User: What surface does this minibinder cover on its target, a putative DUF2886 family protein from Octadecabacter antarcticus?

Target: MLISVISRDVTAYIYPGAVNGAKVTWLSADGLSMTFDRGFLVGTRGFGFDMMGADISGALAGLSGTSSHSRSYDFLNGLSQIERLRFQCQTTQARRETIEIVQRSYTTTVFEERCTGESESYTNTYWQDSSGLIRQSRQWVSPGLGFIGYQLL

Starting binder: NELYELLREQFKILLELAAAVASSSSSSVTFSRNFGTTTVSTKDFLRWLLKQLKEMQKLLEEFEKSQ

The two are predicted to dock like this:
């Protein structure tokens, strides 16, 4: 997949490195990793303040028409301690959009997931194709890193 | 096994893309990145693709040796 770390203005290709059920871990050439579960980010390594785990059950339900859900994340902070962040979220079907990913076009339905927590607020965006696959997304990662964007080739 | 098949699929996709870019008469390639459009030279984009393909081929070869 093509991955962009938006705050750092860096784009790279990342490769499949592991499959564990529905979870796929993608690797960069320099040893960074991102784990996705059905298109939702659930883990990072090598970024600092890494996501150790995430509950995505509500996010999945949001793509199936449930308007409100919760999210939780477990992060590893700078003291090697687990720091849990919780969010109340609302997902809406915002629009249909035709997108281009490296000279290929996809007709997509766009979902916006608006989340509010104690100290953070963010909006995630997902471009779902006709098969139900998330082809493109913009997702919040962590307080320090901000957002990633990915395009599944 | 699932990982190996996923790697082979990604390799095939990148090969097809490289072939399409290499056969293009355009001097530049335009694609979506970071919610914007990025334009790069066809030569630089093809060089970047070939670098990715080389890394994936190495991973596939390592996988095949372990089978």
């Amino acid at each position: 997949m093509l991955i962009s770390v938006i705050s750092r203005d860096v784009t790279a290709y990342i490769y499949p490195g592991a499959v564990n059920g529905a979870k796929v871990t993608w690797l960069s050439a320099d040893g960074l990793s991102m784990t996705f579960d059905r298109g939702f980010l659930v883990g990072t390594r090598g970024f600092g303040f890494d996501m150790m785990g995430a509950d995505i059950s509500g996010a999945l339900a949001g793509l199936s028409g449930t308007s409100s859900h919760s999210r939780s994340y477990d992060f590893l902070n700078g003291l090697s301690q687990i720091e849990r962040l919780r969010f109340q979220c609302q997902t809406t079907q915002a629009r249909r959009e035709t997108i281009e990913i490296v000279q290929r076009s996809y007709t997509t339905t766009v979902f916006e997931e608006r989340c509010t927590g104690e100290s953070e607020s963010y909006t995630n965006t997902y471009w779902q194709d006709s098969s139900g696959l998330i082809r493109q997304s913009r997702q919040w990662v962590s307080p320090g890193l901000g957002f990633i964007g990915y395009q599944l080739l | 096994n699932e990982l190996y098949e996923l790697l082979r699929e990604q390799f095939k996709i990148l090969l097809e893309l490289a072939a399409a870019v290499a056969s293009s008469s355009s001097s530049s390639v335009t694609f979506s990145r970071n919610f914007g459009t990025t334009t790069v030279s066809t030569k630089d984009f093809l060089r970047w693709l070939l670098k990715q393909l080389k890394e994936m081929q190495k991973l596939l070869e390592e996988f095949e040796k372990s089978q």

Model: It covers a surface made mostly of strands. The binder's helices lie over target Y13, Y15 and P16 and reach V102 and R104, while a loop extends toward target I6, W127 and G149. All structures here are modelled, and all binding effects are computed from them rather than measured.

User: What do binder mutations V21F, R33D and F35K do?

Model: Together they are predicted to be neutral. D33 gives up arginine's salt bridge to target D9, and K35 only grazes target I6 and R138, where phenylalanine packed. F21 settles against target V102 and Q103, perhaps compensating. The starting binder remains the current lead.

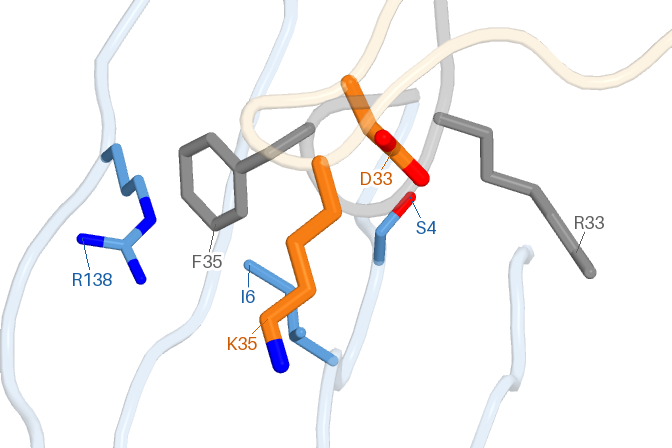
F35K and R33D near target S4, I6 and R138 (blue), with old side chains (gray) overlaid on the pose of the new ones (orange). Only one of the repeated predictions is pictured each time, with dashes for its possible hydrogen bonds; only those that persist from model to model count as bonds in the text.

User: And T38K, V40R and E55P?

Model: Computed binding goes up sharply, making this mutant the current lead. Unlike threonine, K38 reaches target D9, forming a salt bridge, and binder R33 gains one with target E100. Position 40 stays off the interface, and P55 rests on target Y15 as glutamate did. Charge pairing plausibly helps, though no mutation is isolated.

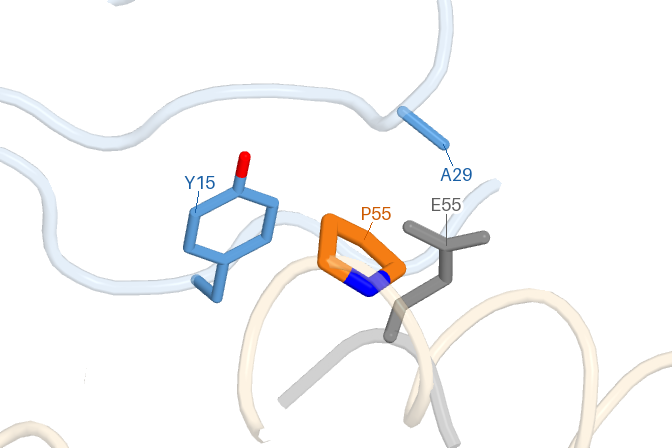
E55P beside target Y15 and A29.

User: What about adding L3A, I13Y and N34R?

Model: That ranks far worse, with no reliable bound arrangement. Previously, L3 covered target P16 through V19, I13 met target L153, and N34 hydrogen-bonded to target Q136. Disturbing any of these could matter.

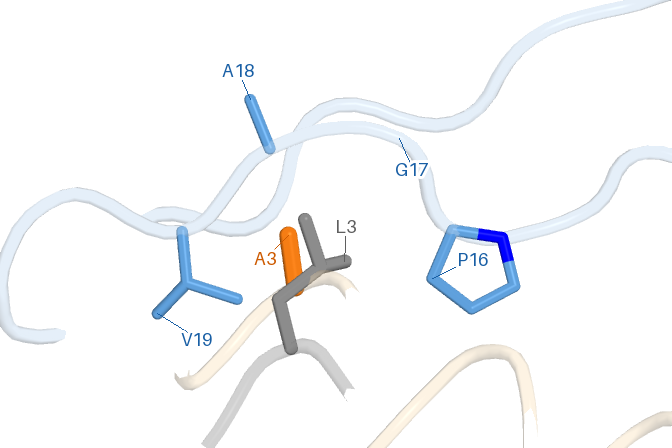
L3A beside target P16, G17, A18 and V19.

User: How do I13A, A20K and S32A fare?

Model: This mutant is expected to be a much stronger binder and becomes the current lead, retaining T38K, V40R and E55P. The long K20 side chain lies along target Q103 and R104, where alanine only brushed Q103. A32 packs against target T11, replacing serine's glancing contacts, while A13 eases away from target L153. A better overall fit may explain the gain.

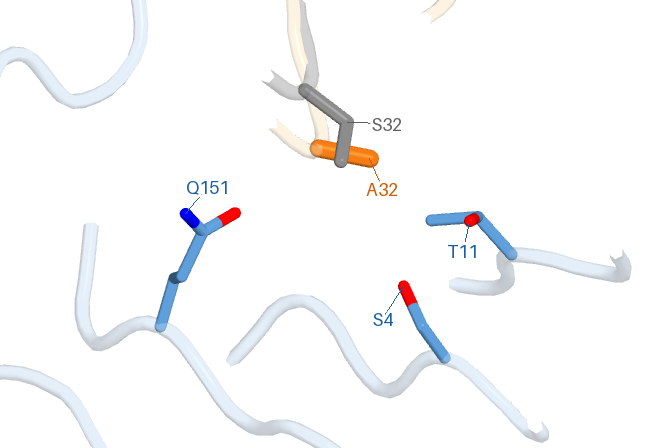
S32A with target S4, T11 and Q151.

User: From there, T30K, F35L and G36D?

Model: Computed binding drops steeply. L35 loses the ring's contacts with target I6 and R138, and K30 loses a faint touch on target V102. D36 puts a negative charge beside target D9, which probably repels it.

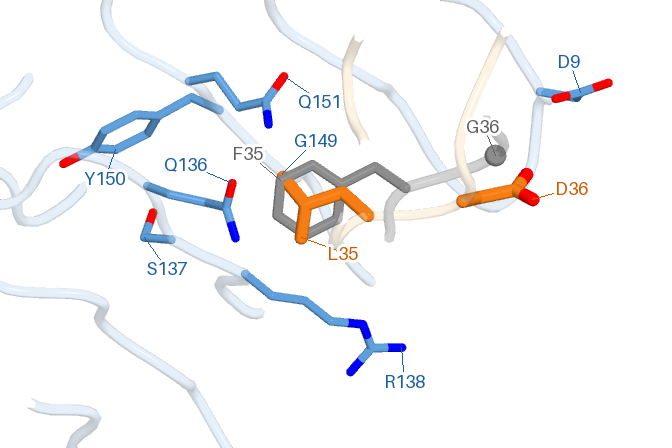
F35L and G36D near target D9, R138 and G149.

User: What if F35L comes with L17E and Q52I?

Model: The mutant ranks worse. L17 packed against target V102, R104 and L153, whereas charged glutamate only skims V102 and Q103. L35 again misses target I6 and R138. These losses may outweigh I52 extending its reach from target Y13 to Y15 and A29.

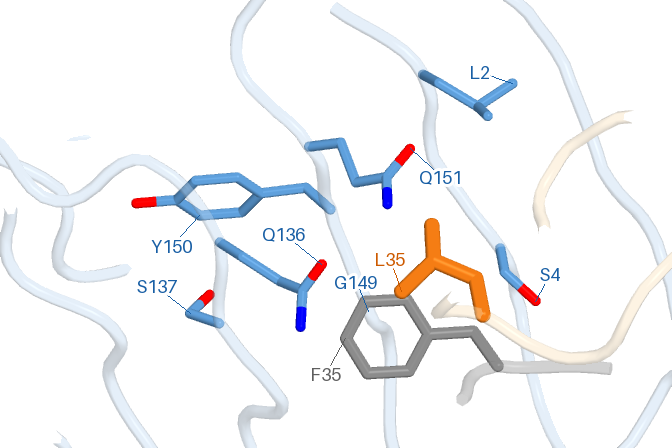
F35L among target L2, S4, G149 and Y150.

User: How about Q10F, F31Y and F35S?

Model: They are predicted to be strongly deleterious, and the binder's placement becomes uncertain. Serine cannot fill the space F35 occupied. The larger F10 and Y31 might also upset packing against target P16 and W26, and L2 and T11, respectively.

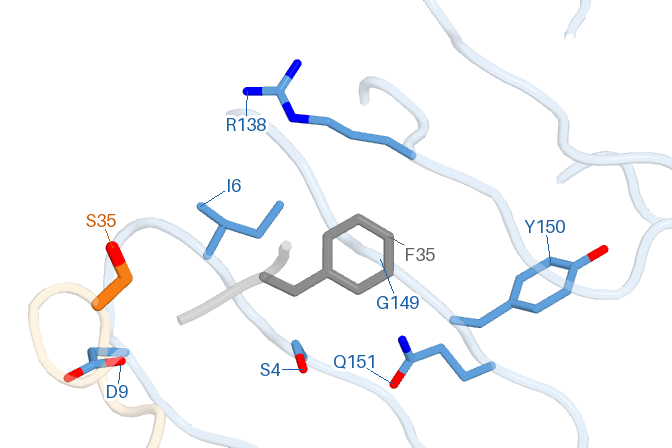
F35S overlaid on the earlier pose, near target I6, R138 and G149.

User: And E2P, F35L and E61K?

Model: Computed binding goes down. P2 keeps glutamate's contact with target V19, and position 61 remains outside the interface. L35 touches only target G149, Y150 and Q151, so reduced loop packing is a plausible cause.

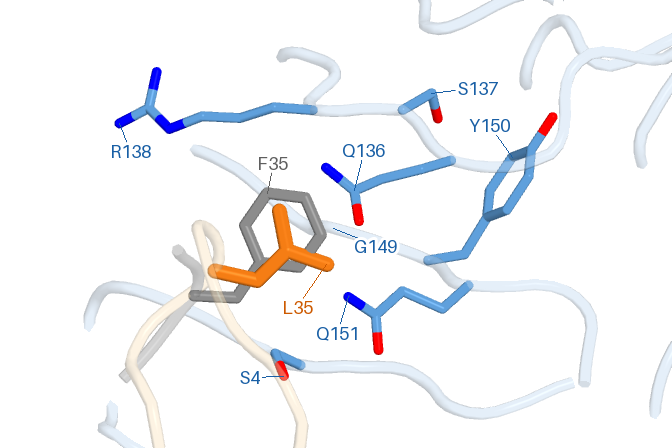
F35L beside target G149, Y150 and Q151.

User: What happens with E2M, L14F and L17F?

Model: A much weaker binder is expected, and no convincing complex emerges. L14 sat on target Y13, and L17 against target V102, R104 and L153. Rings may be too bulky there, although E2M also alters a residue touching target V19.

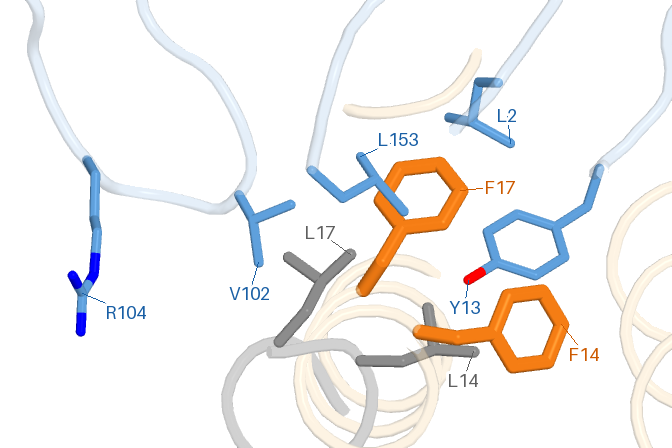
L17F and L14F near target Y13, V102 and L153.

User: E16R, K20I and M56Q?

Model: This mutant ranks far worse, and the binder shifts on the target. R16 replaces a negative charge with a positive one near target R104, suggesting repulsion. I20 loses lysine's contact with that arginine, while Q56 still meets target Y13 and Y15.

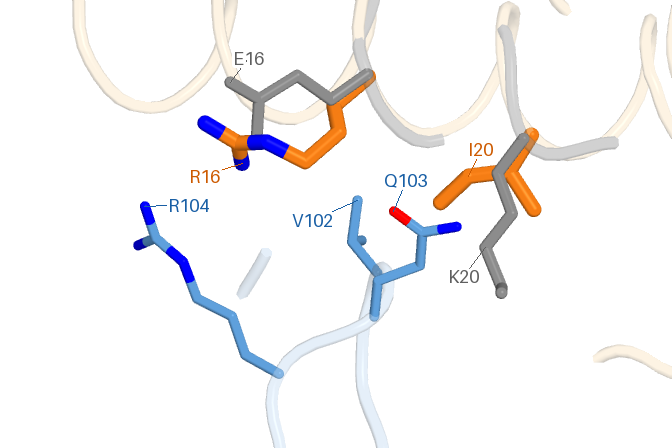
K20I and E16R near target V102, Q103 and R104, with the old binder overlaid on the new pose.

User: What do L17I, A22E and F35L give?

Model: A large fall in computed binding. I17 loses target R104, and binder K20 leaves target Q103 and R104. L35 gains a backbone hydrogen bond to target S4 but covers less than phenylalanine did. Position 22 makes no lasting contact either way.

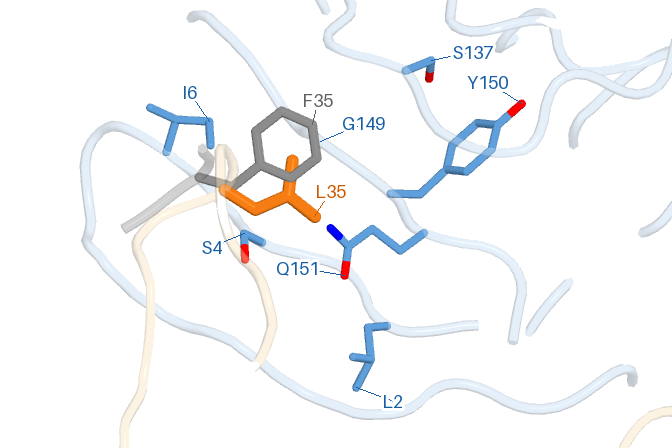
F35L with target S4, I6 and Y150.

User: And E16M, F31Y and R33Y?

Model: The combination is predicted to be highly deleterious. Y31 loses phenylalanine's packing on target L2 and T11, perhaps because its hydroxyl fits poorly. Y33 trades the salt bridge to target E100 and backbone bond to Q151 for hydrogen bonds to D9. Position 16 still only grazes target R104.

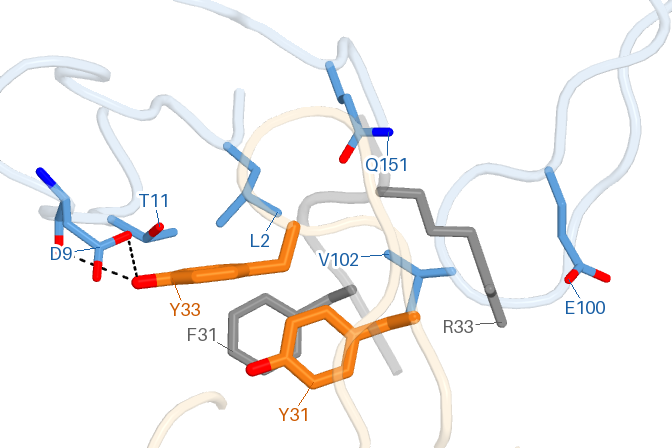
R33Y and F31Y near target L2, D9, T11 and E100.

User: How do L3S, A13L and F35Y compare?

Model: They rank far below the current lead. S3 loses leucine's packing on target P16 and G17, while position 13 stays marginal. Y35 hydrogen-bonds to the backbone of target S137 and Y150 but leaves W127 and R138. The new polar contacts apparently cannot repay the lost packing.

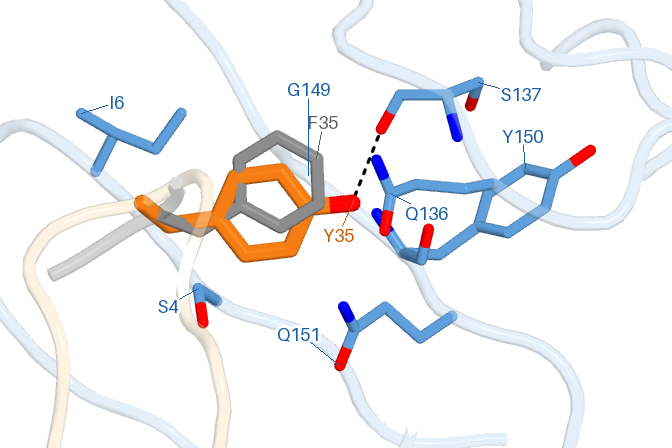
F35Y among target I6, S137 and Y150.

User: What about E2R, Q10M and E16N?

Model: Computed binding goes down a long way, which the contacts do not readily explain. M10 keeps glutamine's packing on target P16 and W26, and R2 and N16 add hydrogen bonds to target G21 and R104, though binder A32 leaves target T11.

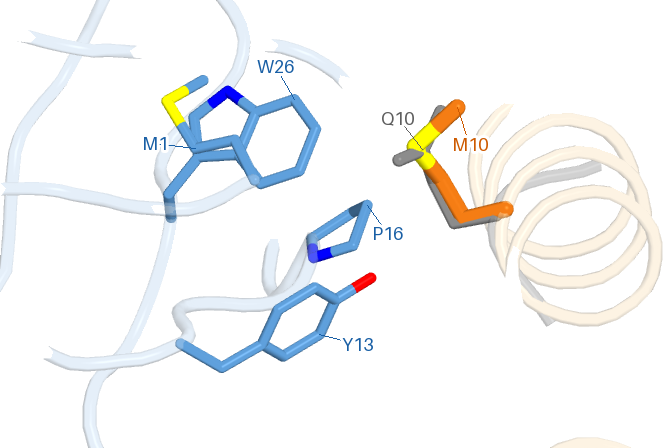
Q10M beside target Y13, P16 and W26.

User: K20R, S27T and R33P?

Model: This is expected to be a far weaker binder. P33 finds packing around target L2 and S4, but lacks arginine's charge for E100 and has no backbone NH to donate. R20 brings its charge close to target R104, possibly adding repulsion. Position 27 stays clear of the target.

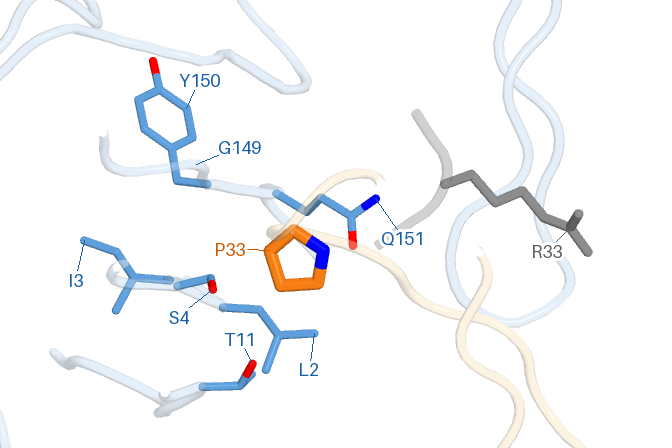
R33P near target L2, S4 and Q151, with the old binder overlaid on the new pose.

User: And L14W, S28H and G36K?

Model: The mutant ranks much worse and cannot be placed reliably. Tryptophan may crowd the spot where L14 met target Y13, but H28 and K36 also add bulk where small residues skimmed target Q103 and D9.

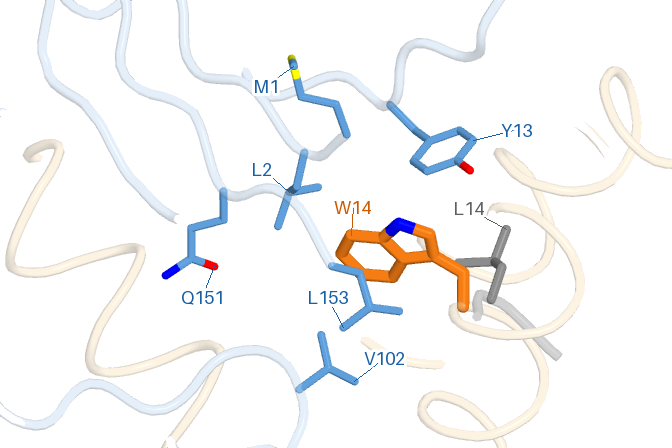
L14W near target L2, Y13 and L153.

User: What follows from K38M, Q52N and M56L?

Model: They are predicted to be severely deleterious, leaving the bound geometry unclear. Methionine cannot keep lysine's salt bridge to target D9. The shorter N52 and L56 might also loosen packing around target Y13 and Y15.

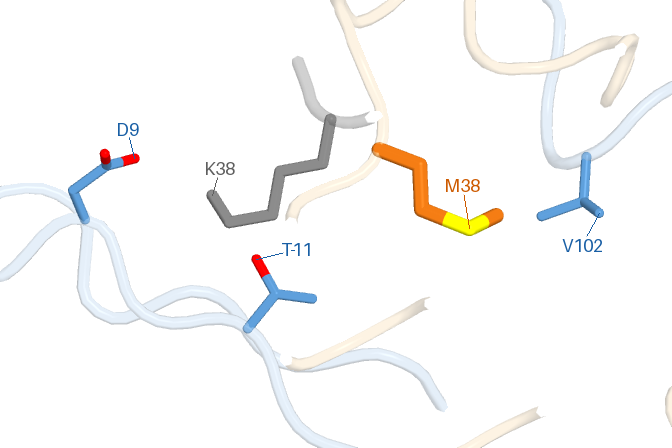
K38M overlaid on the earlier pose, near target D9, T11 and V102.

User: How about L14A, V21I and V29T?

Model: Computed binding decreases. A14 still touches target Y13, presumably burying less surface than leucine. I21 and T29 lose the valines' light contacts with target V102 and Q103.

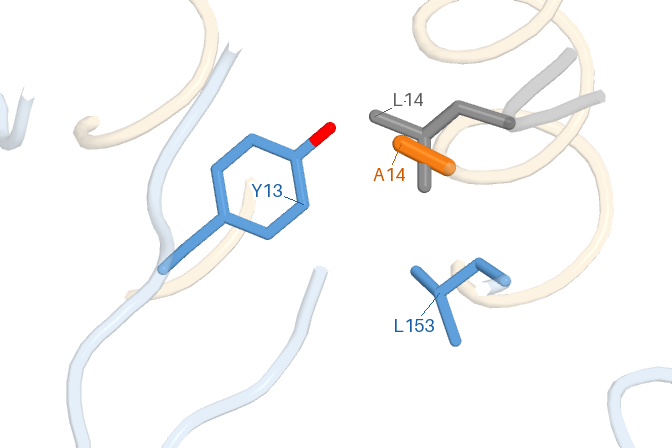
L14A beside target Y13 and L153.

User: Which design ranks best overall?

Model: The one carrying I13A, A20K, S32A, T38K, V40R and E55P. It ranks far above the start, with a confidently predicted interface.

Its sequence: NELYELLREQFKALLELAAKVASSSSSSVTFARNFGTKTRSTKDFLRWLLKQLKPMQKLLEEFEKSQ

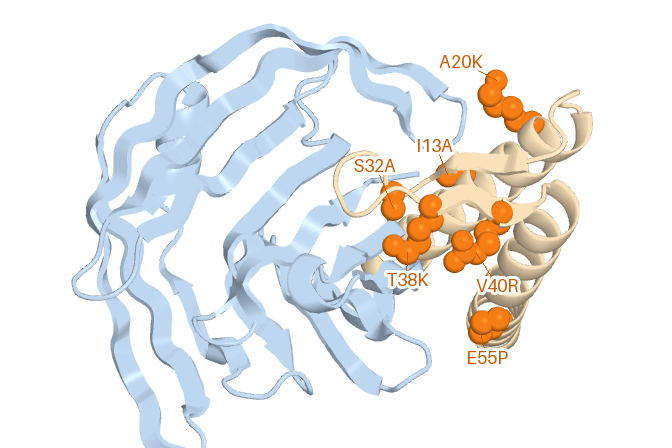
The final complex, with the target pale blue, the binder pale orange and mutated side chains as orange spheres.

User: So what does this target want from a binder?

Model: Mutations came in groups, so individual preferences are inferences. The predictions favor leucines at binder positions 3, 14 and 17, against target P16, Y13 and V102 respectively, with W48, Q52, M56 and L59 covering target Y13 and Y15. They also favor small alanines at binder positions 13 and 32, K20 along target Q103 and R104, and F31 on target L2 and T11.

Positive R33 and K38 suit target E100 and D9, and F35 spans the patch around target I6, W127 and R138. Every later replacement of R33 or F35 ranks worse, though losing both alongside V21F is predicted to be neutral in the starting binder.

The predictions argue against shrinking binder L3, putting large rings at binder positions 14 or 17, or placing an acid beside target D9 or an arginine beside target R104.